# Fitting a Nanobody to a Greasy Helix Edged with Charge

The target here is an HK97 gp10 family phage protein from *Limosilactobacillus*, and the binder is a nanobody. The site poses a mixed chemical problem. Two helices offer leucine, isoleucine, valine and phenylalanine, which favor nonpolar partners, but acidic and basic residues sit among them, and a nearby strand has backbone groups free to hydrogen-bond. A good binder must bury grease without stranding charge.

Residues are numbered sequentially along each chain as shown, not by an antibody scheme.

Target sequence: MSKNFVKLEGITELSNGLKDRTHMSDVKAIVKQNGAELQSKAQDNMDQAYTKGYSTGATKRSTSVRIADRGLTAIVGPHTKYFSYLEYGTRFMDAKPTLGPALTYQALRFVDQLNRLFM

Starting nanobody: QVQLVESGGGLVQAGGSLRLSCAASGFTSGKSYTHWYRQAPGKEREWVAAISDSGSDTHYADSVKGRFTISRDNAKNTVYLQMNSLKPEDTAVYYCNVLYLGGEGRIRLYWGQGTQVTVSS

Predicted complex (target, then binder):
């Protein structure tokens, strides 16, 4: 039930209905690039949201990108144990969302880039 | 979840018109793109047209520009392909698909079963 990571998942059914020049390598490249961009966007959001006491840089530096599912999935998130308190808040601290908004932003770009492969 | 059913195919004389429908069921809100493809016997599947979920962005293959119009009615969850000035080379099975962005960045691709269009001389 960890909420420390988000995923960009590409399409597993690419062979039918696409133009001849569309290849799995193009999908994998888009996944990799969007994973890197998602990481950067999350880290930028952390720079802006974590302004005092809680913004030591550790969460930002721990934010990783992992490519999975034979290149069709990018998994992005920080590794600090306290990230969920920062992201979702507590009864004593307001939420400072960073990764969630980054995913929302990047997922739209991801699908737009994949859509171009279908045209 | 989403199922797509194409309809509106049939036999028509050259110069005629047909309107294809792609009806979605099980739709949930989210960013999506709908495409039409076609496949003639012995040929590779060919992209025909695309429309965004809002209907504001449309795109056409060069072979159909000016003759085909893609549109949508979101109240009915249906995308249309109006095909005018049909030619024998438009003869194919026409397929729709939907590229759907779900929550958490998960993308799904749904296909319909196809509808036959035959244009006679």
């Amino acid at each position: 039930m960890s909420k420390n990571f988000v995923k960009l998942e590409g399409i597993t059914e690419l062979s039918n209905g696409l133009k001849d020049r569309t290849h799995m390598s193009d999908v994998k490249a888009i996944v990799k690039q969007n994973g890197a961009e998602l990481q950067s966007k999350a880290q930028d959001n952390m720079d802006q949201a974590y302004t005092k006491g809680y913004s030591t840089g550790a969460t930002k530096r721990s934010t990783s990108v992992r490519i999975a599912d034979r290149g069709l999935t990018a998994i992005v998130g920080p590794h600090t144990k306290y990230f969920s308190y920062l992201e979702y808040g507590t009864r004593f601290m307001d939420a400072k969302p960073t990764l969630g908004p980054a995913l929302t932003y990047q997922a739209l770009r991801f699908v737009d880039q994949l859509n171009r492969l279908f045209m | 979840q989403v199922q797509l059913v194409e309809s509106g195919g049939g036999l028509v004389q050259a110069g005629g018109s047909l309107r294809l429908s792609c009806a979605a069921s099980g739709f949930t809100s989210g960013k999506s793109y709908t495409h039409w493809y076609r496949q003639a016997p012995g040929k590779e599947r060919e992209w025909v047209a695309a429309i965004s979920d809002s209907g504001s962005d449309t795109h056409y293959a060069d072979s159909v520009k000016g003759r085909f119009t893609i549109s949508r009615d979101n109240a009915k969850n249906t995308v249309y392909l109006q095909m005018n000035s049909l030619k024998p080379e438009d003869t194919a099975v026409y397929y729709c698909n939907v590229l759907y962005l779900g929550g958490e960045g998960r993308i799904r691709l749904y296909w319909g079963q196809g509808t036959q269009v035959t244009v006679s001389s």

Every structure and every ranking below comes from computation; nobody has measured whether these designs bind.

## CDR3 between the helix and the strand

The first mutant carries two CDR3 substitutions, Leu99→Thr and Arg106→Glu. It ranks far worse, and the starting design stays the working design. Leu99 had rested against the target's Ile11, Val111, Leu114, Asn115 and Phe118, while Arg106 formed a salt bridge with the target's Glu9. In the mutant, neither new residue is placed with confidence. A plausible reason is that threonine offers less nonpolar surface and glutamate sets negative against negative, though the pair can't be separated.

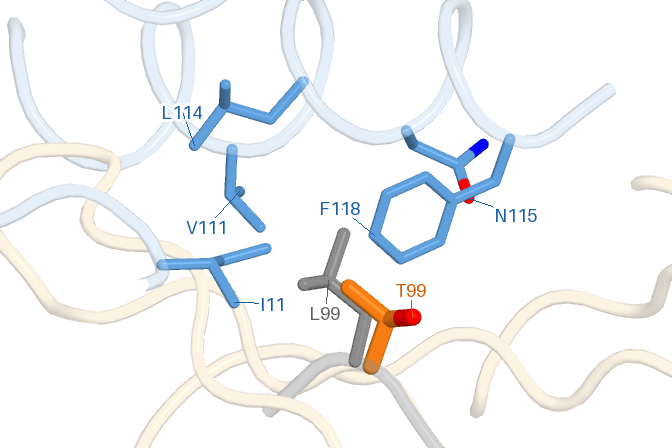
Leu99→Thr laid onto the earlier pose, with the old side chain gray, the new one orange, and target residues Ile11, Val111, Leu114, Asn115 and Phe118 blue. Throughout, dashed lines are the polar contacts of just the one model drawn; only those that persist from model to model count as bonds in the text.

The next mutant has a single substitution near the end of CDR3, Tyr110→Arg. It ranks better and becomes the working design. Tyr110 had no steady partner; Arg110 forms a salt bridge with the target's Glu13, and opposite charges probably help here. Elsewhere, the binder's Tyr33 switches its hydrogen bond from the target's Asp112 to Arg116, which also gains a salt bridge with the binder's Asp57.

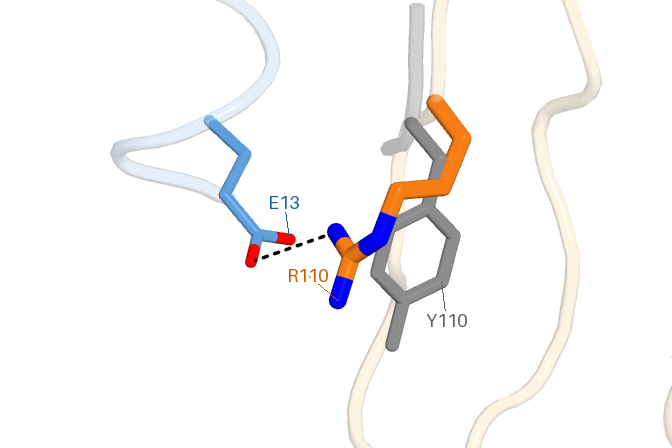
Tyr110→Arg beside the target's Glu13.

Arg108→His and Arg110→Tyr come together, the second restoring the original residue. The modelled interface is about as good as before, so the working design is kept. Arg108 had made only slight contact with Glu13, and now neither position has a steady partner. Tyr33 returns to Asp112, and Asp57 loses Arg116. The salt bridge at 110 may therefore be worth little, unless His108 compensates in some way the contacts don't show.

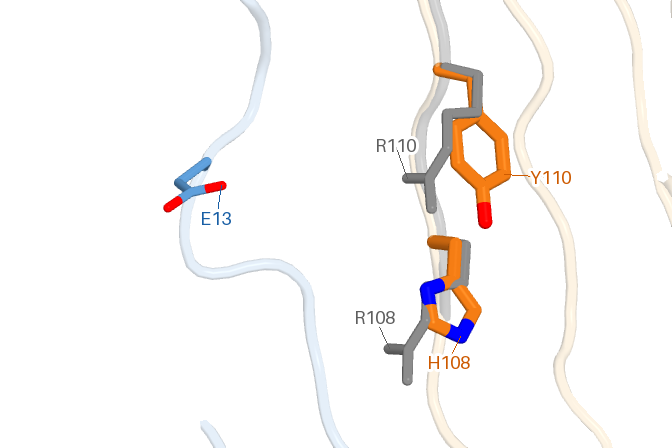
Arg108→His and Arg110→Tyr near the target's Glu13.

Leu99→Thr returns, this time with its neighbor changed too, Tyr100→Thr. Predicted affinity falls far, and the working design is unchanged. Leu99 had touched Leu114, Asn115 and Phe118, with its backbone hydrogen-bonded to Asn115; Tyr100 had only grazed Val111. Both threonines lack a confident placement. Lost nonpolar surface at 99 is again a reasonable suspect, but Tyr100 changed as well.

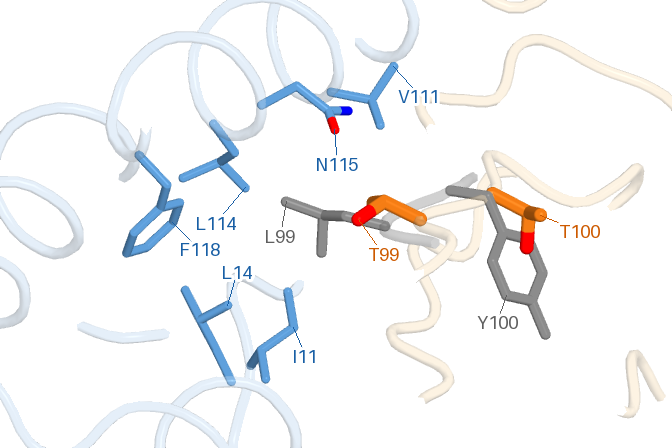
Leu99→Thr and Tyr100→Thr laid onto the earlier pose, with target residues Ile11, Leu14, Val111, Leu114, Asn115 and Phe118.

## CDR2 beside Arg116 and Met119

In CDR2, the substitution is Asp57→Tyr. The mutant ranks level with the working design, which is not replaced. Asp57 had held the target's Arg116 in a salt bridge, whereas Tyr57 only brushes Met119. Meanwhile Tyr33 moves its hydrogen bond from Arg116 to Asp112. That new bond may offset some of the lost charge pairing.

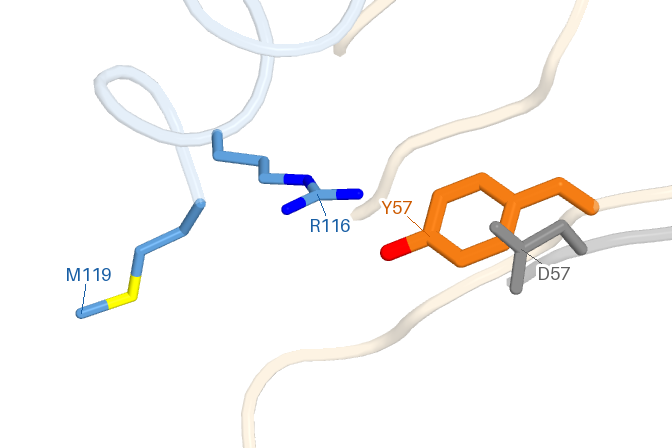
Asp57→Tyr with target residues Arg116 and Met119.

Another CDR2 substitution, His59→Met, is paired with Tyr100→Phe in CDR3. Together they are predicted to diminish binding by a large margin, and the working design stands. The contacts don't explain why: Met59 still rests against the target's Met119, and Phe100 still grazes Val111. The Leu99 backbone does lose its hydrogen bond to Asn115. Tyr33 again trades Arg116 for Asp112, but the same shift accompanied level results in other mutants.

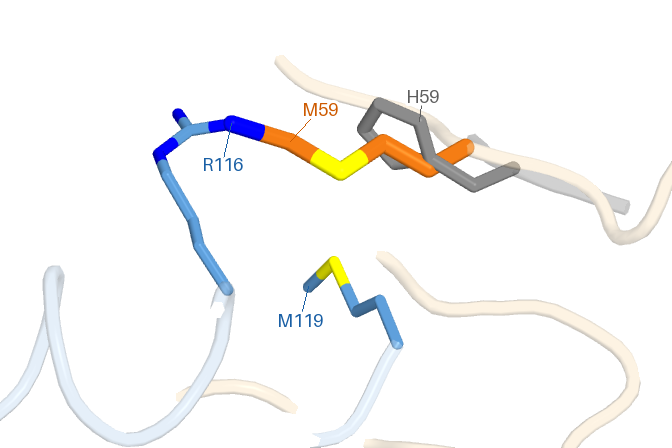
His59→Met with target residues Arg116 and Met119.

## The nonpolar center and the CDR1 tyrosine

Ile107→Tyr changes a CDR3 residue at the heart of the interface. The mutant ranks far worse and is dropped. Ile107 had lain against the target's Ile11, Phe110, Val111 and Leu114, while its backbone paired with that of Glu9. Tyr107 has no reliable placement. Its larger, more polar side chain probably suits these nonpolar surroundings poorly.

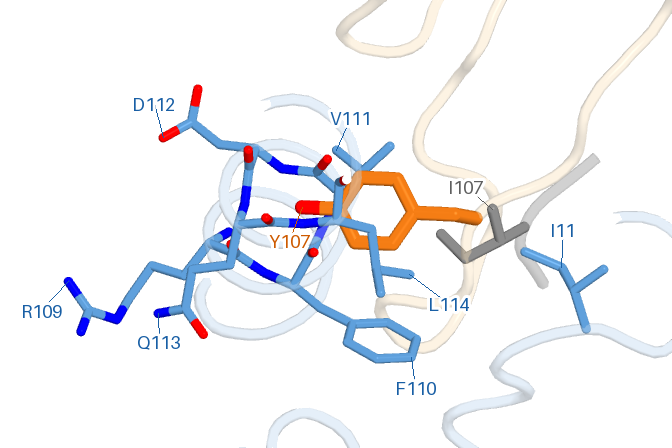
Ile107→Tyr laid onto the earlier pose, among target residues Ile11, Phe110, Val111 and Leu114.

In CDR1, Tyr33→Glu is tried alone. The modelled interface deteriorates badly, and the working design remains. Tyr33 had touched Asn115 and Met119 and hydrogen-bonded to Arg116; Glu33 can't be placed with confidence. Glutamate might have been expected to attract Arg116, but it lacks the aromatic ring, which is likely part of what this spot needs.

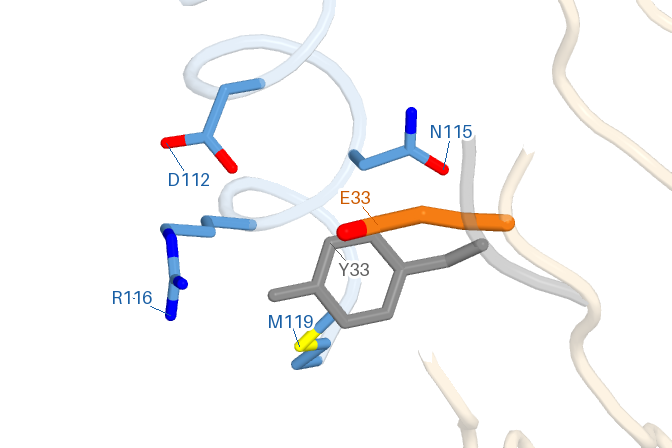
Tyr33→Glu laid onto the earlier pose, with target residues Asp112, Asn115, Arg116 and Met119.

## Positions 99, 35 and 105

Position 99 changes again, now as Leu99→Met. Predicted affinity rises, and the mutant becomes the working design. Met99 keeps the contacts with Leu114, Asn115 and Phe118 and the backbone hydrogen bond to Asn115, and it adds Ile11. A long, flexible, nonpolar side chain seems to fit. The gain comes even though Arg110 loses its salt bridge with Glu13 in this model.

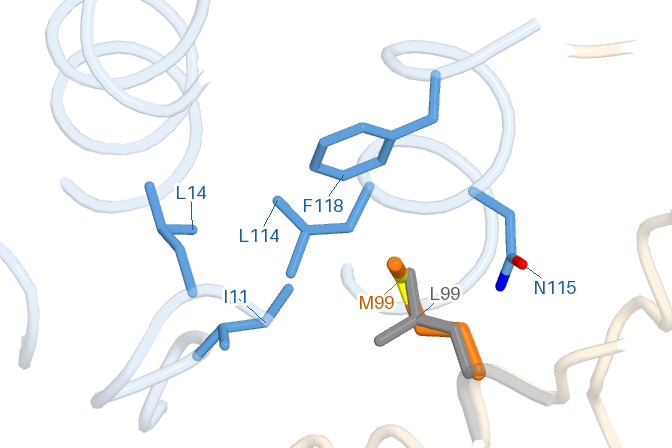
Leu99→Met among target residues Ile11, Leu14, Leu114, Asn115 and Phe118.

His35→Arg, in CDR1, arrives with Gly105→Val, in CDR3. The double mutant ranks worse, so the working design holds. Arg35 keeps the hydrogen bond to Asn115 and adds one to the backbone of Phe118, but gives up Met119. Val105 touches Leu103 and Ala107 of the target while losing glycine's backbone pairing with Glu9. That lost pairing may be the cost, though the two substitutions aren't separated.

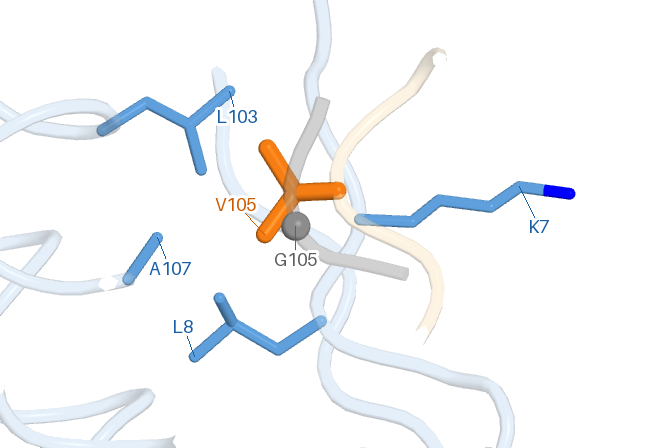
Gly105→Val near target residues Lys7, Leu8, Leu103 and Ala107.

His35→Lys is combined with Ile107→Val. This pair is predicted to boost binding and is carried forward as the working design. Lys35 hydrogen-bonds to Asn115, side chain and backbone, and to the backbone of Phe118, and it still rests against Met119. Val107 keeps its backbone pairing with Glu9 and its contacts with Phe110, Val111 and Leu114, losing only Gly10. Lysine's extra hydrogen bonds are the likelier source of the gain, but neither substitution was tested alone.

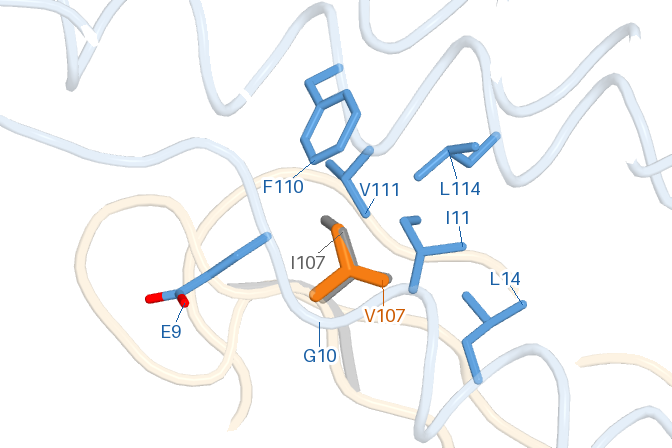
Ile107→Val with target residues Glu9, Gly10, Phe110, Val111 and Leu114.

## The far end of CDR3 and the strand pairing

Leu109→Asp puts a charge where CDR3 meets the target's first helix. The result is no real change, and the working design is retained. Leu109 had touched Leu14, Gly17 and Leu18; Asp109 keeps Leu14 and hydrogen-bonds to Ser15, side chain and backbone. New polar contacts probably make up for lost nonpolar ones.

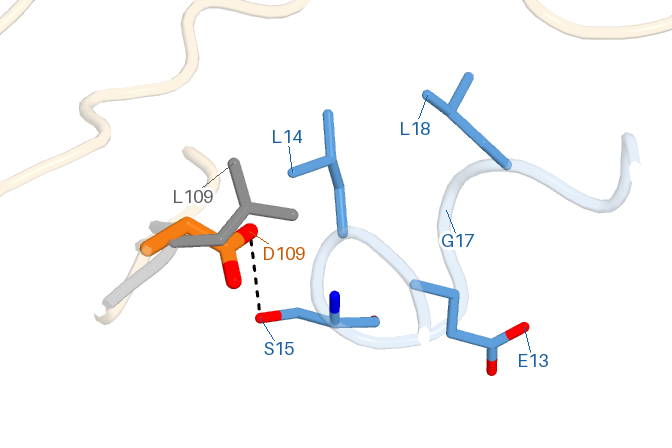
Leu109→Asp with target residues Leu14, Ser15, Gly17 and Leu18.

Gly105→Ala and Arg106→Asn alter neighbors in CDR3. The double mutant ranks far worse, leaving the working design in place. Ala105 touches Leu103 but loses the backbone pairing with Glu9. Asn106 still lies against Glu9, yet being uncharged it can't form arginine's salt bridge. Either loss could matter; the trial can't say which dominates.

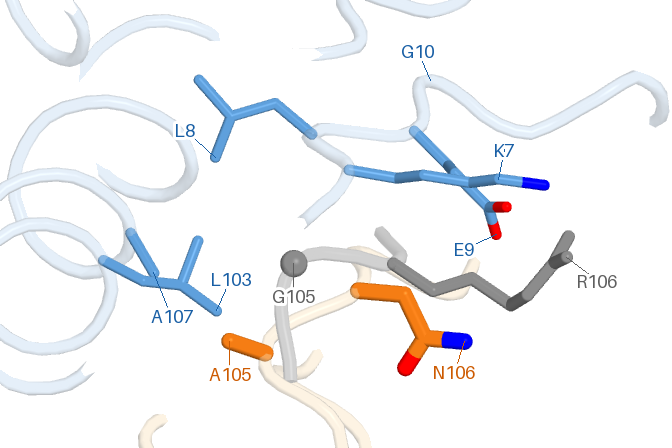
Gly105→Ala and Arg106→Asn near target residues Leu8, Glu9, Leu103 and Ala107.

## CDR1 again, and the edges of CDR3

Tyr33→Leu is joined by Asn97→His, at the start of CDR3. Predicted affinity falls sharply, and the working design is kept. Leu33 still touches Asn115 and Met119 and adds Phe118, but it cannot hydrogen-bond to Arg116 through its side chain. Asn97 had only grazed Leu18, and His97 has no steady contact. Lys35 also loses its contacts with Asn115. Losing tyrosine's ring and polar group is a likely cause, with His97 an unresolved partner.

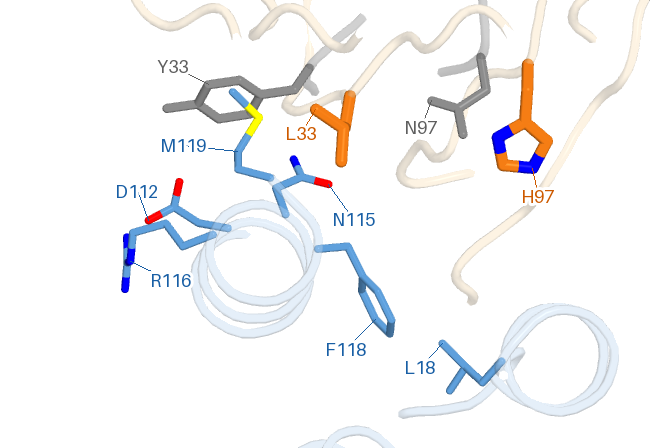
Tyr33→Leu and Asn97→His with target residues Leu18, Asn115, Arg116, Phe118 and Met119.

Glu104→Arg and Arg110→Ala rearrange charge within CDR3. The mutant ranks better and becomes the working design. Ala110 gives up the salt bridge with Glu13, but the binder's Arg106 now reaches Glu13 as well as Glu9. Arg104 makes only slight contact with Lys7, Glu9 and Leu103. Replacing a negative charge with a positive one near these acidic residues may help, though the two substitutions share the result.

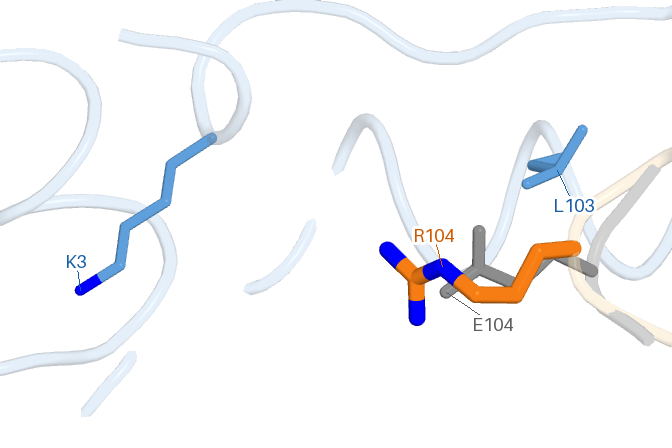
Glu104→Arg near target residues Lys3 and Leu103.

Met99→Tyr and Gly105→Leu are made together. The modelled interface becomes far worse, and the working design is not replaced. Tyr99 keeps Leu14, Leu114 and Asn115 but loses Phe118. Leu105 touches Leu103 and Thr104 and loses the backbone pairing with Glu9. Lys35 drops its backbone hydrogen bonds, and Asp57 its salt bridge with Arg116. Bulk at one or both positions may be disruptive.

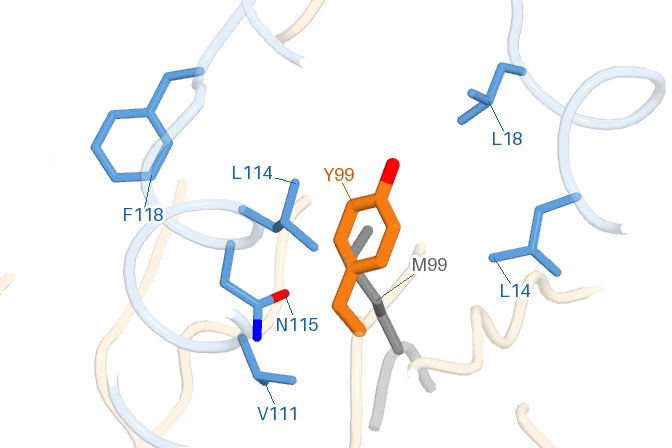
Met99→Tyr among target residues Leu14, Leu114, Asn115 and Phe118.

## The design that stands

The overall best is the mutant carrying Glu104→Arg and Arg110→Ala on top of the earlier gains. Relative to the start, it has Lys35, Met99, Arg104, Val107 and Ala110, and it ranks far better, with a confidently modelled interface.

Final nanobody: QVQLVESGGGLVQAGGSLRLSCAASGFTSGKSYTKWYRQAPGKEREWVAAISDSGSDTHYADSVKGRFTISRDNAKNTVYLQMNSLKPEDTAVYYCNVMYLGGRGRVRLAWGQGTQVTVSS

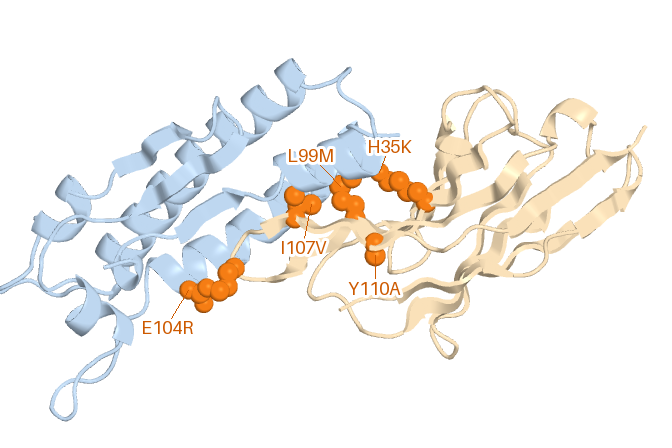
The whole final complex, with the target pale blue, the binder pale orange, and side chains that differ from the start shown as orange spheres.

## What this target wants from a binder

The predictions favor a nonpolar CDR3 center. Position 99 does best with methionine; both threonine mutants and the tyrosine mutant fare far worse, each alongside another change. Position 107 suits a compact, branched nonpolar residue such as isoleucine or valine, and tyrosine alone is heavily penalized.

Around that center, polar groups need matching partners. Tyrosine is favored at 33, and lysine at 35 looks promising for its bonds to Asn115 and Phe118. Arginine at 106 suits Glu9 and Glu13; both replacements came in far weaker mutants, though never alone. Glycine at 105 is the cautious choice, since every larger residue tried there lost the backbone pairing with Glu9 and ranked lower, always with a second substitution present.

Other positions are more forgiving. Asp57→Tyr and Leu109→Asp change little, and position 110 doesn't clearly need its own salt bridge. The main things to avoid are polar or bulky intrusions into the nonpolar center, negative charge facing Glu9, and losing the backbone pairing along the strand.